# Improving a Two-Helix Minibinder Against an OmpA-like Domain

The target was an OmpA-like domain-containing protein from Candidatus Mesenet, possibly one domain of a longer chain. Domains of this family are best known for binding the bacterial cell wall.

Target sequence: MKNMSPMPHNNQKLWKIYFSCDKSEITDENKSRLLDIVEFLQINPDRVIKIIGHTDQCCVSNGRNKKKYNFILGKRRADAIKEYIINCNQSLKYRIYTESKGESEPEIIGTGEKAWSKNRRVVVVVS

The starting binder was a minibinder of 63 residues.

Starting binder sequence: MSSSSSSSELRRELRRLYDRLSDLERRIVFYTIRGDIPEDEAERLYRALEAAARLAVMLSQRQ

Structure prediction before any mutation:
Amino acid sequence: MKNMSPMPHNNQKLWKIYFSCDKSEITDENKSRLLDIVEFLQINPDRVIKIIGHTDQCCVSNGRNKKKYNFILGKRRADAIKEYIINCNQSLKYRIYTESKGESEPEIIGTGEKAWSKNRRVVVVVS
Amino acid sequence: MSSSSSSSELRRELRRLYDRLSDLERRIVFYTIRGDIPEDEAERLYRALEAAARLAVMLSQRQ
Repeated sequence: MKNMSPMPHNNQKLWKIYFSCDKSEITDENKSRLLDIVEFLQINPDRVIKIIGHTDQCCVSNGRNKKKYNFILGKRRADAIKEYIINCNQSLKYRIYTESKGESEPEIIGTGEKAWSKNRRVVVVVS
Repeated sequence: MSSSSSSSELRRELRRLYDRLSDLERRIVFYTIRGDIPEDEAERLYRALEAAARLAVMLSQRQ
């Protein structure tokens, strides 16, 4: 057995699912990507995924607890993805865990819809 | 570890723990939305629950 591993860092398998402002609903556009995740888990029975919910920082409505609101929204987004996957195949339940980062880890730093649309996302990472 | 029977029992207990953590998380969301839990303490509590659930999943997969 040689030390040459052809793709040792394939741990970078990830999917991104984007959301509209203040929404956590799964759209038809997102469903094909979710089915890809289901298939990946079925083909790779020893793998686990982490589902990380994120939000933008656009909410200027001053809900007085913007960070709390966005943390919960991130949680709802992650949970919606988890529930969709489990509804496709109940046996996947124990191979999934979720996190919420709320607005704290933007993908694009900046103001305006170009940045915010990229930050309203769930990231699914193979653990 | 000494026995696959012990591994199966541990796996089942970790999955029960995962289910309990998920239920607690949902209940705490309810109290957080009501404002019964301060914002920074709610986040710390969620992070602790997330960490425990992660470990339950990861350890149960080691079989």

Every structure and every binding outcome below was computed with a model; nothing was measured in the laboratory.

The starting binder set two helices against the target. On helix 1, Y18 hydrogen-bonded to the target's K82 and to the backbone of I96 while resting on Y94. Nearby, D19 formed a salt bridge with the target's K93, and E25 formed another with K75. On helix 2, E39 met the target's K68, E43 and Y46 lay against F71, and E50 reached E99 and the backbone of S100. Toward the end of that helix, R54, V57, M58 and Q61 covered a patch made of V48, Y94, R95 and Y97. The target surface was therefore mixed: many lysines, with greasy and aromatic side chains between them.

Each variant below carried two replacements and was compared with the incumbent, the best design so far.

## 1. I33P and Q61D

The replacements I33P and Q61D, within the binding region of the binder, were predicted to disfavor binding strongly, and the incumbent stayed. I33, on helix 1, only grazed the target's R76, and P33 did the same. Q61, near the end of helix 2, had rested on the target's V48 and R95; D61 kept only marginal contact with D46 and V48. E39 and M58 also lost contacts. Proline fits poorly within helices, which may have contributed, but the two replacements cannot be separated.

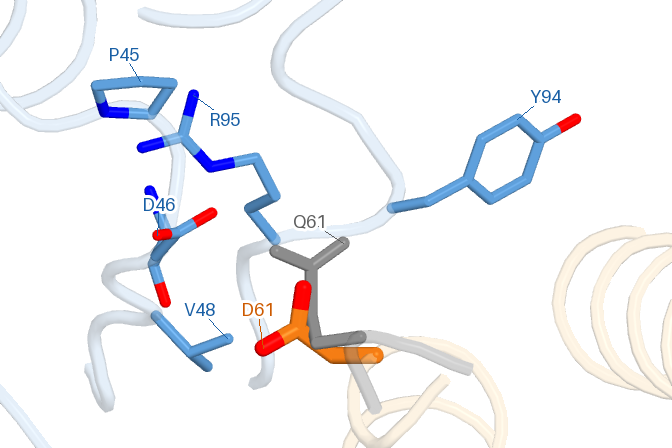
Close-up of Q61D with the target's P45, D46, V48, Y94 and R95; the old side chain is gray, the new one orange and the target's residues blue. In every panel, a dashed line is a polar contact in that particular model; the description keeps to bonds found in a majority of the models.

## 2. Y18F and E25R

If Y18F and E25R were applied to the binder, binding was predicted to go down by a large margin, so the incumbent stayed. Y18 had bonded to the target's K82 and to the backbone of I96. F18 kept contact with Y94 and gained Y97, but lost both hydrogen bonds, as expected for a side chain without a hydroxyl. Meanwhile R25 gave up the salt bridge with the target's K75 and bonded to T98 instead. Either loss could have mattered.

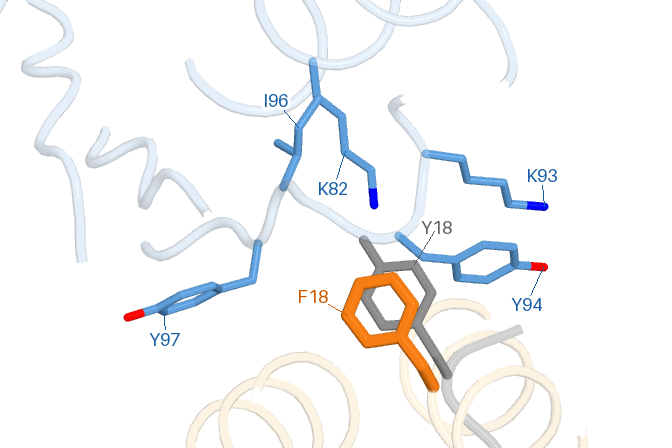
Close-up of Y18F with the target's K82, K93, Y94, I96 and Y97.

## 3. R15I and E50N

It was R15I and E50N that were evaluated next, and the resulting binder was predicted to be a much looser binder of the target than the incumbent, which stayed. R15, on helix 1, had rested on the target's Y94. E50, in the middle of helix 2, had touched E99 and hydrogen-bonded to the backbone of S100. The model could not place the new side chains reliably, so their contacts explain little. Asparagine is shorter than glutamate and uncharged, which may have weakened its hold.

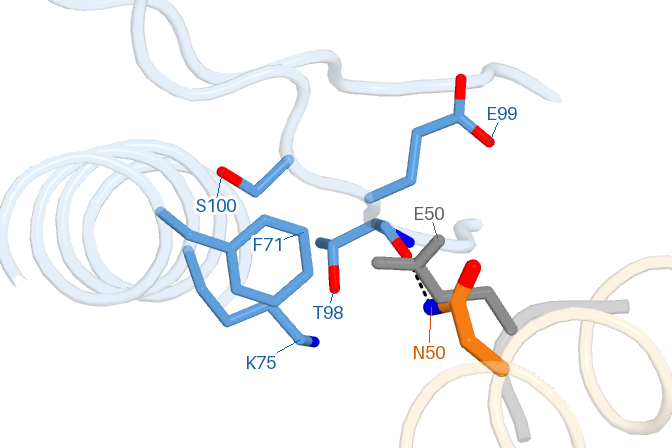
Close-up of E50N with the target's F71, K75, T98, E99 and S100.

## 4. R15S and E39Q

R15S and E39Q, within the binding region of the binder, were predicted to disfavor binding strongly; the incumbent stayed. R15 had covered the target's Y94, while E39, at the start of helix 2, had lain against K68 and bonded to its backbone. Neither new side chain was placed with confidence. Glutamine is close to glutamate in size but has no charge, a plausible handicap beside a lysine, though R15S may share the blame.

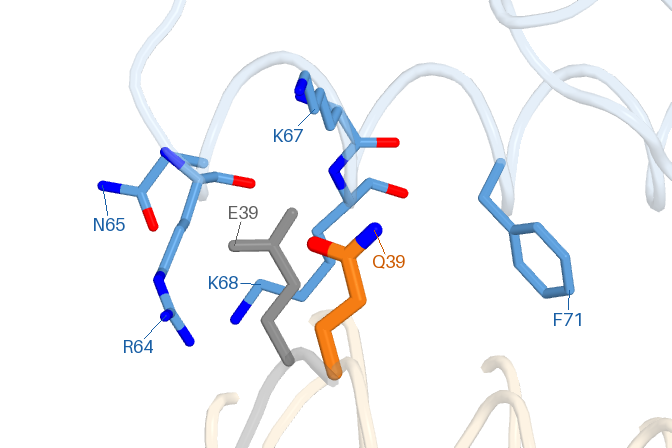
Close-up of E39Q with the target's R64, N65, K67, K68 and F71.

## 5. R54E and M58L

If R54E and M58L were applied to the binder, binding was predicted to stay about flat, and the incumbent was kept. Both positions lie in the second half of helix 2. R54 had rested on the target's Y97; E54 did too, and added a hydrogen bond to it. M58 had touched V48, and L58 still did. Y97 carries no formal charge, so reversing the charge opposite it may have cost little, while M58L exchanged one hydrophobic side chain for another.

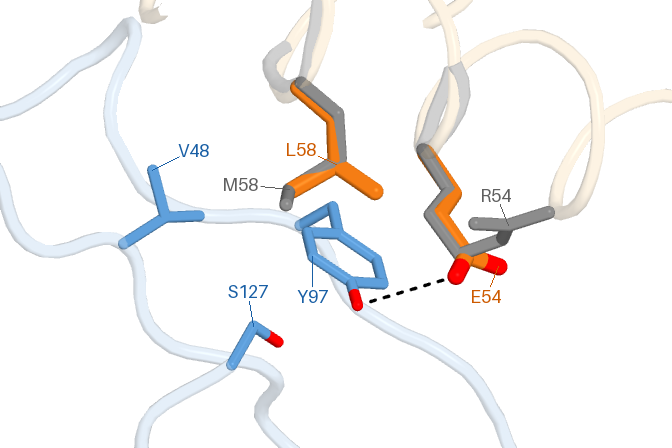
Close-up of R54E and M58L with the target's V48, Y97 and S127.

## 6. E50H and V57L

It was E50H and V57L that were evaluated, and the resulting binder was predicted to be a far looser binder of the target than the incumbent, which stayed. E50 had held the backbone of the target's S100, and V57 had sat among V48, Y94, R95 and Y97. Neither replacement settled into a dependable position. Leucine is larger than valine and may not have suited so enclosed a spot, but E50H changed at the same time.

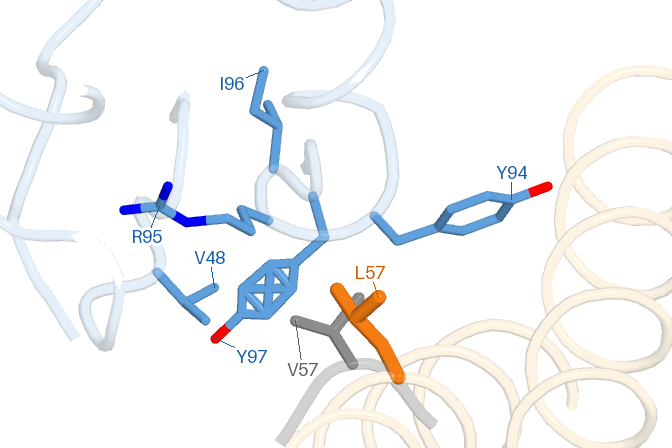
Close-up of V57L with the target's V48, Y94, R95, I96 and Y97.

## 7. R15Y and Y46L

R15Y and Y46L, within the binding region of the binder, were predicted to disfavor binding strongly, leaving the incumbent in place. Y15 made more contacts than R15 had, touching the target's K93, Y94 and Y97 and bonding to the backbone of K93 and I96. L46, however, held no lasting contact where Y46 had rested on F71. The whole binder also shifted, and D19 lost its salt bridge with K93. The new contacts at position 15 apparently did not make up for these losses.

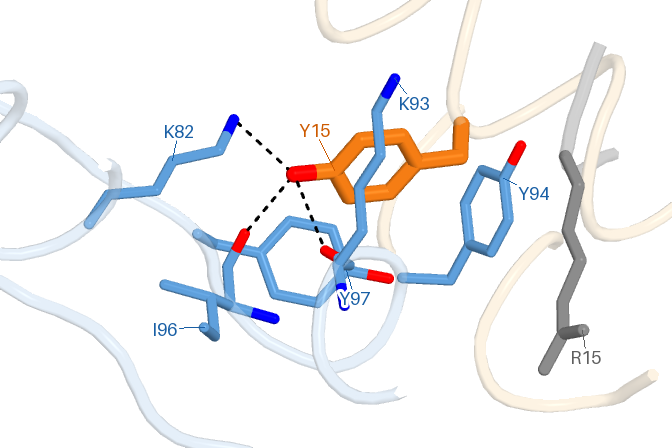
Close-up of R15Y with the target's K82, K93, Y94, I96 and Y97.

## 8. R47A and R54L

If R47A and R54L were applied to the binder, binding was predicted to go down sharply, and the incumbent stayed. On helix 2, R47 had sat near the target's K101, a pairing of like charges, and R54 had rested on Y97. Removing the first charge might have seemed harmless. Neither new side chain had a reliable position, so the contacts do not explain the drop.

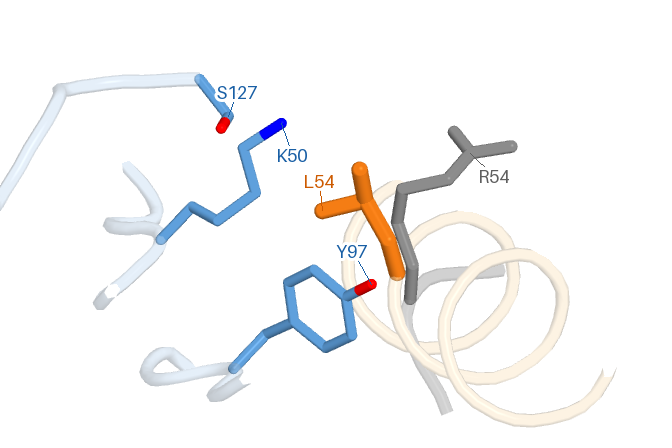
Close-up of R54L with the target's K50, Y97 and S127.

## 9. S22V and E43D

It was S22V and E43D that were evaluated, and the resulting binder was predicted to be looser on the target than the incumbent, which stayed. S22, on helix 1, only brushed the target's K82, and V22 did no more. E43, on helix 2, had lain against F71, a contact D43 did not hold. Aspartate is one carbon shorter, which may be why. E50 also lost its bond to the S100 backbone, and V57 lost V48 and R95.

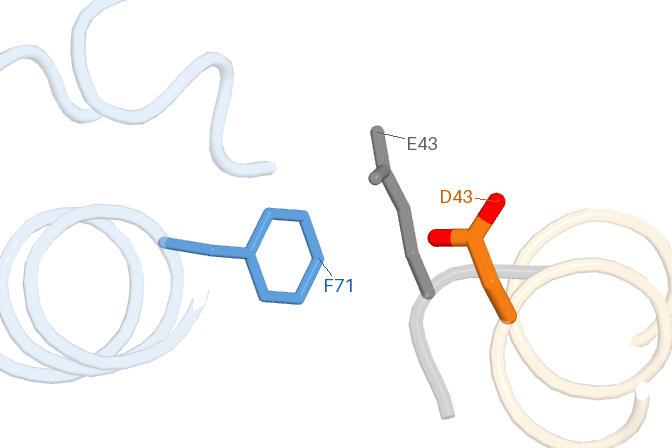
Close-up of E43D with the target's F71.

## 10. E43S and Q61N

E43S and Q61N, within the binding region of the binder, were predicted to disfavor binding, and the incumbent stayed. S43, small and polar, lost the contact that E43 had made with the target's F71. N61 kept V48, exchanged its contact with R95 for a hydrogen bond to the backbone of Y94, and so still had a foothold. V57 again lost V48 and R95. The lost cover over F71 is one likely cause, not a proven one.

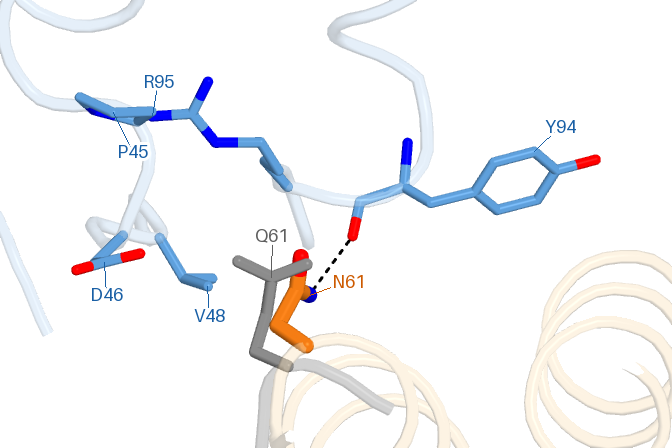
Close-up of Q61N with the target's P45, D46, V48, Y94 and R95.

## 11. Y18V and E43K

If Y18V and E43K were applied to the binder, binding was predicted to go down by a large margin; the incumbent stayed. Y18 had joined the target's K82, Y94 and the backbone of I96, and E43 had touched F71. Neither replacement was modelled in a trustworthy position. Valine cannot form a side-chain hydrogen bond, so the tyrosine's bonds could not have survived, but the share owed to E43K is unknown.

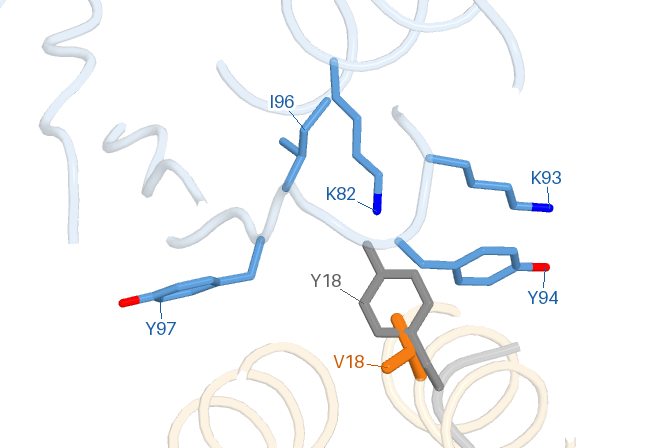
Close-up of Y18V with the target's K82, K93, Y94, I96 and Y97.

## 12. E43M and S60I

It was E43M and S60I that were evaluated, and the resulting binder was predicted to be a tighter binder of the target than the incumbent. It became the new incumbent, carrying M43 and I60 forward. M43 still lay against the target's F71, now with an uncharged, hydrophobic side chain. S60, near the end of helix 2, had only skimmed Y94, whereas I60 rested on it. Q61 gained a bond to the backbone of D46, while M58 lost V48. More hydrophobic contact is a reasonable explanation, though the two replacements were not tested apart.

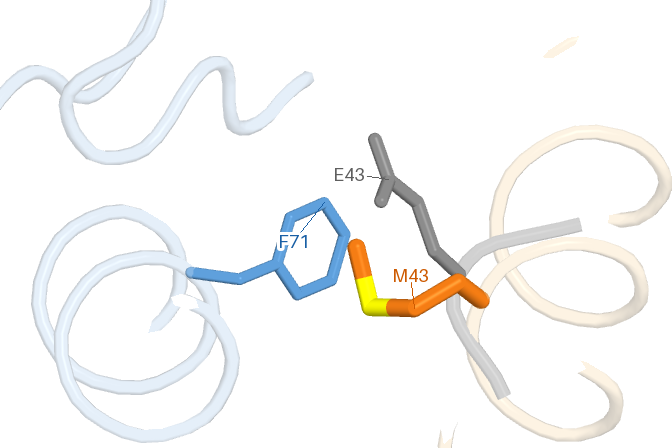
Close-up of E43M with the target's F71.

## 13. R54A and Q61R

R54A and Q61R, within the binding region of the binder, were predicted to disfavor binding, so the incumbent stayed. A54 still touched the target's Y97, though with a much smaller side chain than R54. R61 kept V48 but exchanged the bond to the backbone of D46 for one to the backbone of S127. M58 regained V48, and E50 came close to the like-charged E99. Contacts were both won and lost, and they do not clearly account for the result.

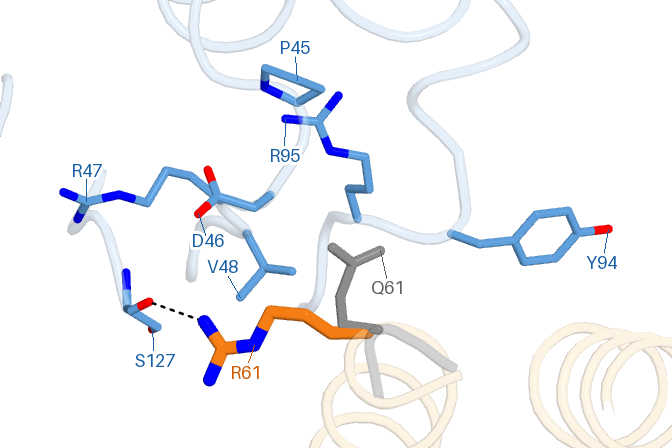
Close-up of Q61R with the target's P45, D46, R47, V48, Y94, R95 and S127.

## 14. I33M and E39K

If I33M and E39K were applied to the binder, binding was predicted to go down sharply, and the incumbent stayed. M33 made firmer contact with the target's I72 and R76 than I33 had. K39 lay against K68 and Y69, but without the bond that E39 had made to the K68 backbone. Placing a lysine against a lysine brings like charges together, a likely penalty that the added contact at position 33 did not offset.

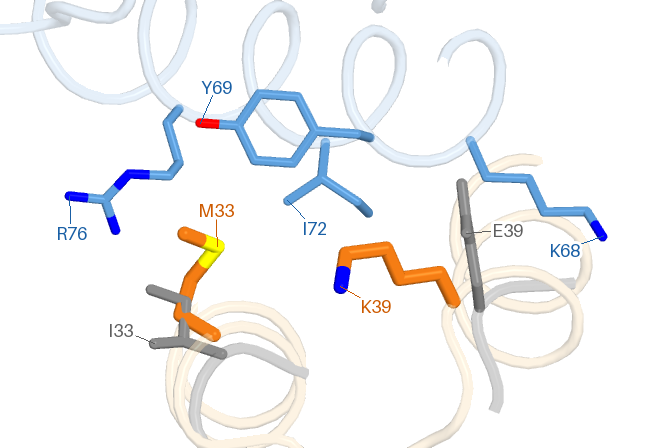
Close-up of E39K and I33M with the target's K68, Y69, I72 and R76, the old binder laid onto the new pose.

## 15. V29Y and E39D

It was V29Y and E39D that were evaluated, and the resulting binder was predicted to be a tighter binder of the target than the incumbent. It took over as incumbent, adding Y29 and D39 to M43 and I60. V29, on helix 1, had barely reached the target's I72; Y29 rested on both I72 and R76. D39 exchanged the bond to the K68 backbone for a salt bridge with K68 itself. T32, Y46 and R47 gained contacts too. The larger side chain and the charge pairing may both have helped, in unknown proportion.

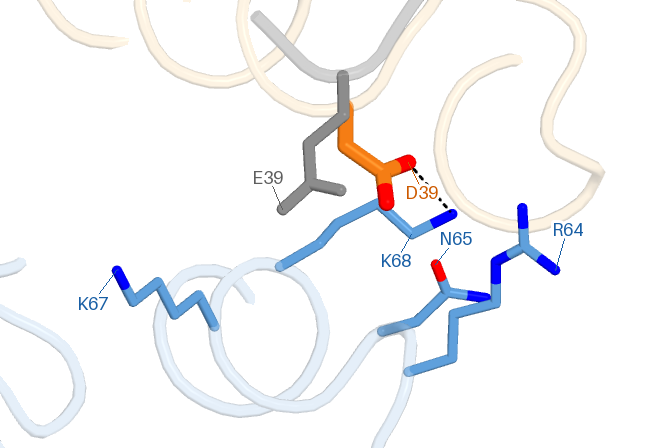
Close-up of E39D with the target's R64, N65, K67 and K68.

## 16. Y29L and V57G

Y29L and V57G, within the binding region of the binder, were predicted to disfavor binding strongly, and the incumbent stayed. L29 left the target's I72 and R76 for F71 and K75. G57, with no side chain beyond a hydrogen, merely grazed Y94 and Y97 and lost V48 and R95. D39 also lost its contact with K68. The lost bulk at position 57 probably hurt, but Y29L changed alongside it.

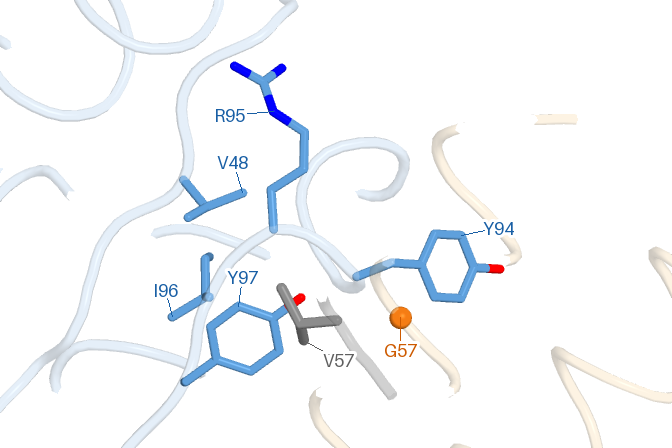
Close-up of V57G with the target's V48, Y94, R95, I96 and Y97.

## 17. S22D and Y46F

If S22D and Y46F were applied to the binder, binding was predicted to stay about flat, and the incumbent was kept. D22 formed a salt bridge with the target's K82, which S22 had only brushed. F46 rested on F71 and I72 just as Y46 had; the aromatic ring remained, and the missing hydroxyl had made no recorded bond in the incumbent. T32 and R47 each lost a contact, which may have balanced the new salt bridge.

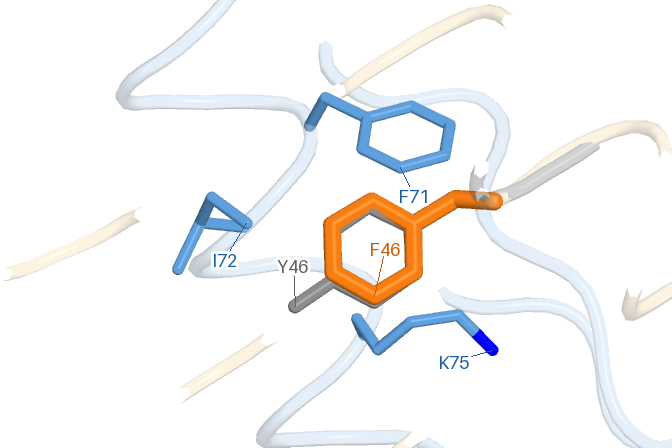
Close-up of Y46F with the target's F71, I72 and K75.

## 18. R15E and R34S

It was R15E and R34S that were evaluated, and the resulting binder was predicted to be about as tight a binder of the target as the incumbent, which stayed. E15 rested on the target's Y94 as R15 had. R34, near the end of helix 1, had no lasting contact with the target, and neither did S34. Y94 has no formal charge, so the sign of the charge opposite it may matter little.

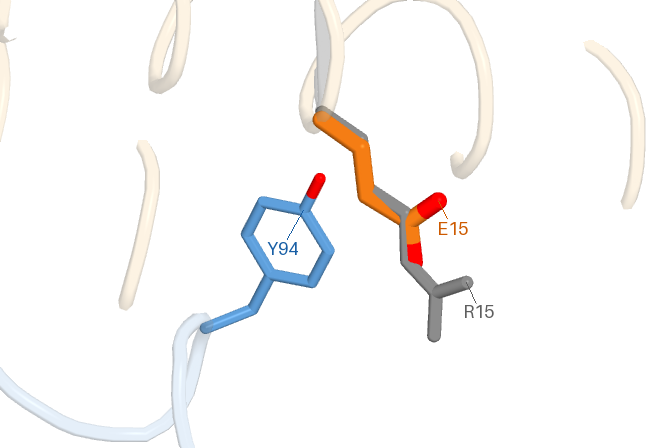
Close-up of R15E with the target's Y94.

## The final design

The best design overall was the variant from trial 15, which carries V29Y, E39D, E43M and S60I. It was predicted to bind far better than the starting binder.

Final binder sequence: MSSSSSSSELRRELRRLYDRLSDLERRIYFYTIRGDIPDDEAMRLYRALEAAARLAVMLIQRQ

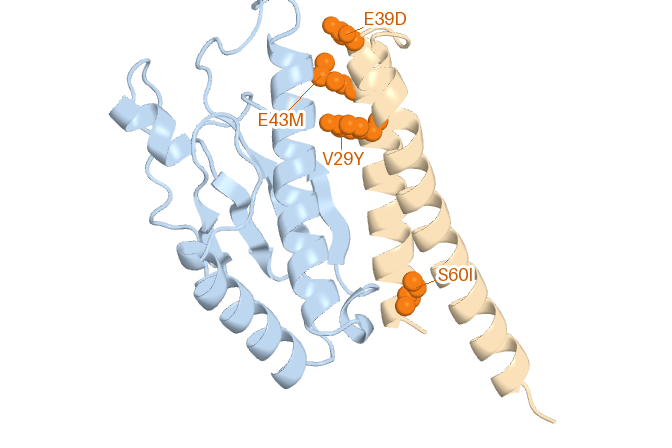
The whole final complex, with the target pale blue, the binder pale orange and the side chains that differ from the start shown as orange spheres.

## What this target wants from a binder

The predictions favor acidic side chains where the binder meets the target's lysines. Position 39 is the clearest case: aspartate, paired with K68, appeared in an improved variant, while glutamine and lysine appeared in much weaker ones. D19 and E25 face K93 and K75 in the same way. An added salt bridge is no guarantee, however, as S22D showed no net gain.

Over F71 and I72, they favor hydrophobic or aromatic cover. At position 43, methionine came with a gain, and aspartate, serine and lysine with losses. Position 46 tolerated phenylalanine in place of tyrosine, and tyrosine at position 29 came with a gain.

Around V48, Y94, R95 and Y97, fit seems to matter. Valine is the safest choice at position 57, since variants with leucine or glycine there fell far behind. Y18 is best kept for its hydrogen bonds, E50 for its bond to the S100 backbone, and Q61 because none of its three replacements came with a gain. Position 54 accepted glutamate, but variants with alanine or leucine lost ground. Position 15 accepted glutamate too, whereas isoleucine, serine and tyrosine appeared only in much weaker variants.

The things to avoid are a positive charge facing K68, short polar side chains over F71, and proline within helix 1. Every variant changed two positions at once, so these remain well-supported guesses rather than isolated effects, and only experiments could show whether any of these designs binds.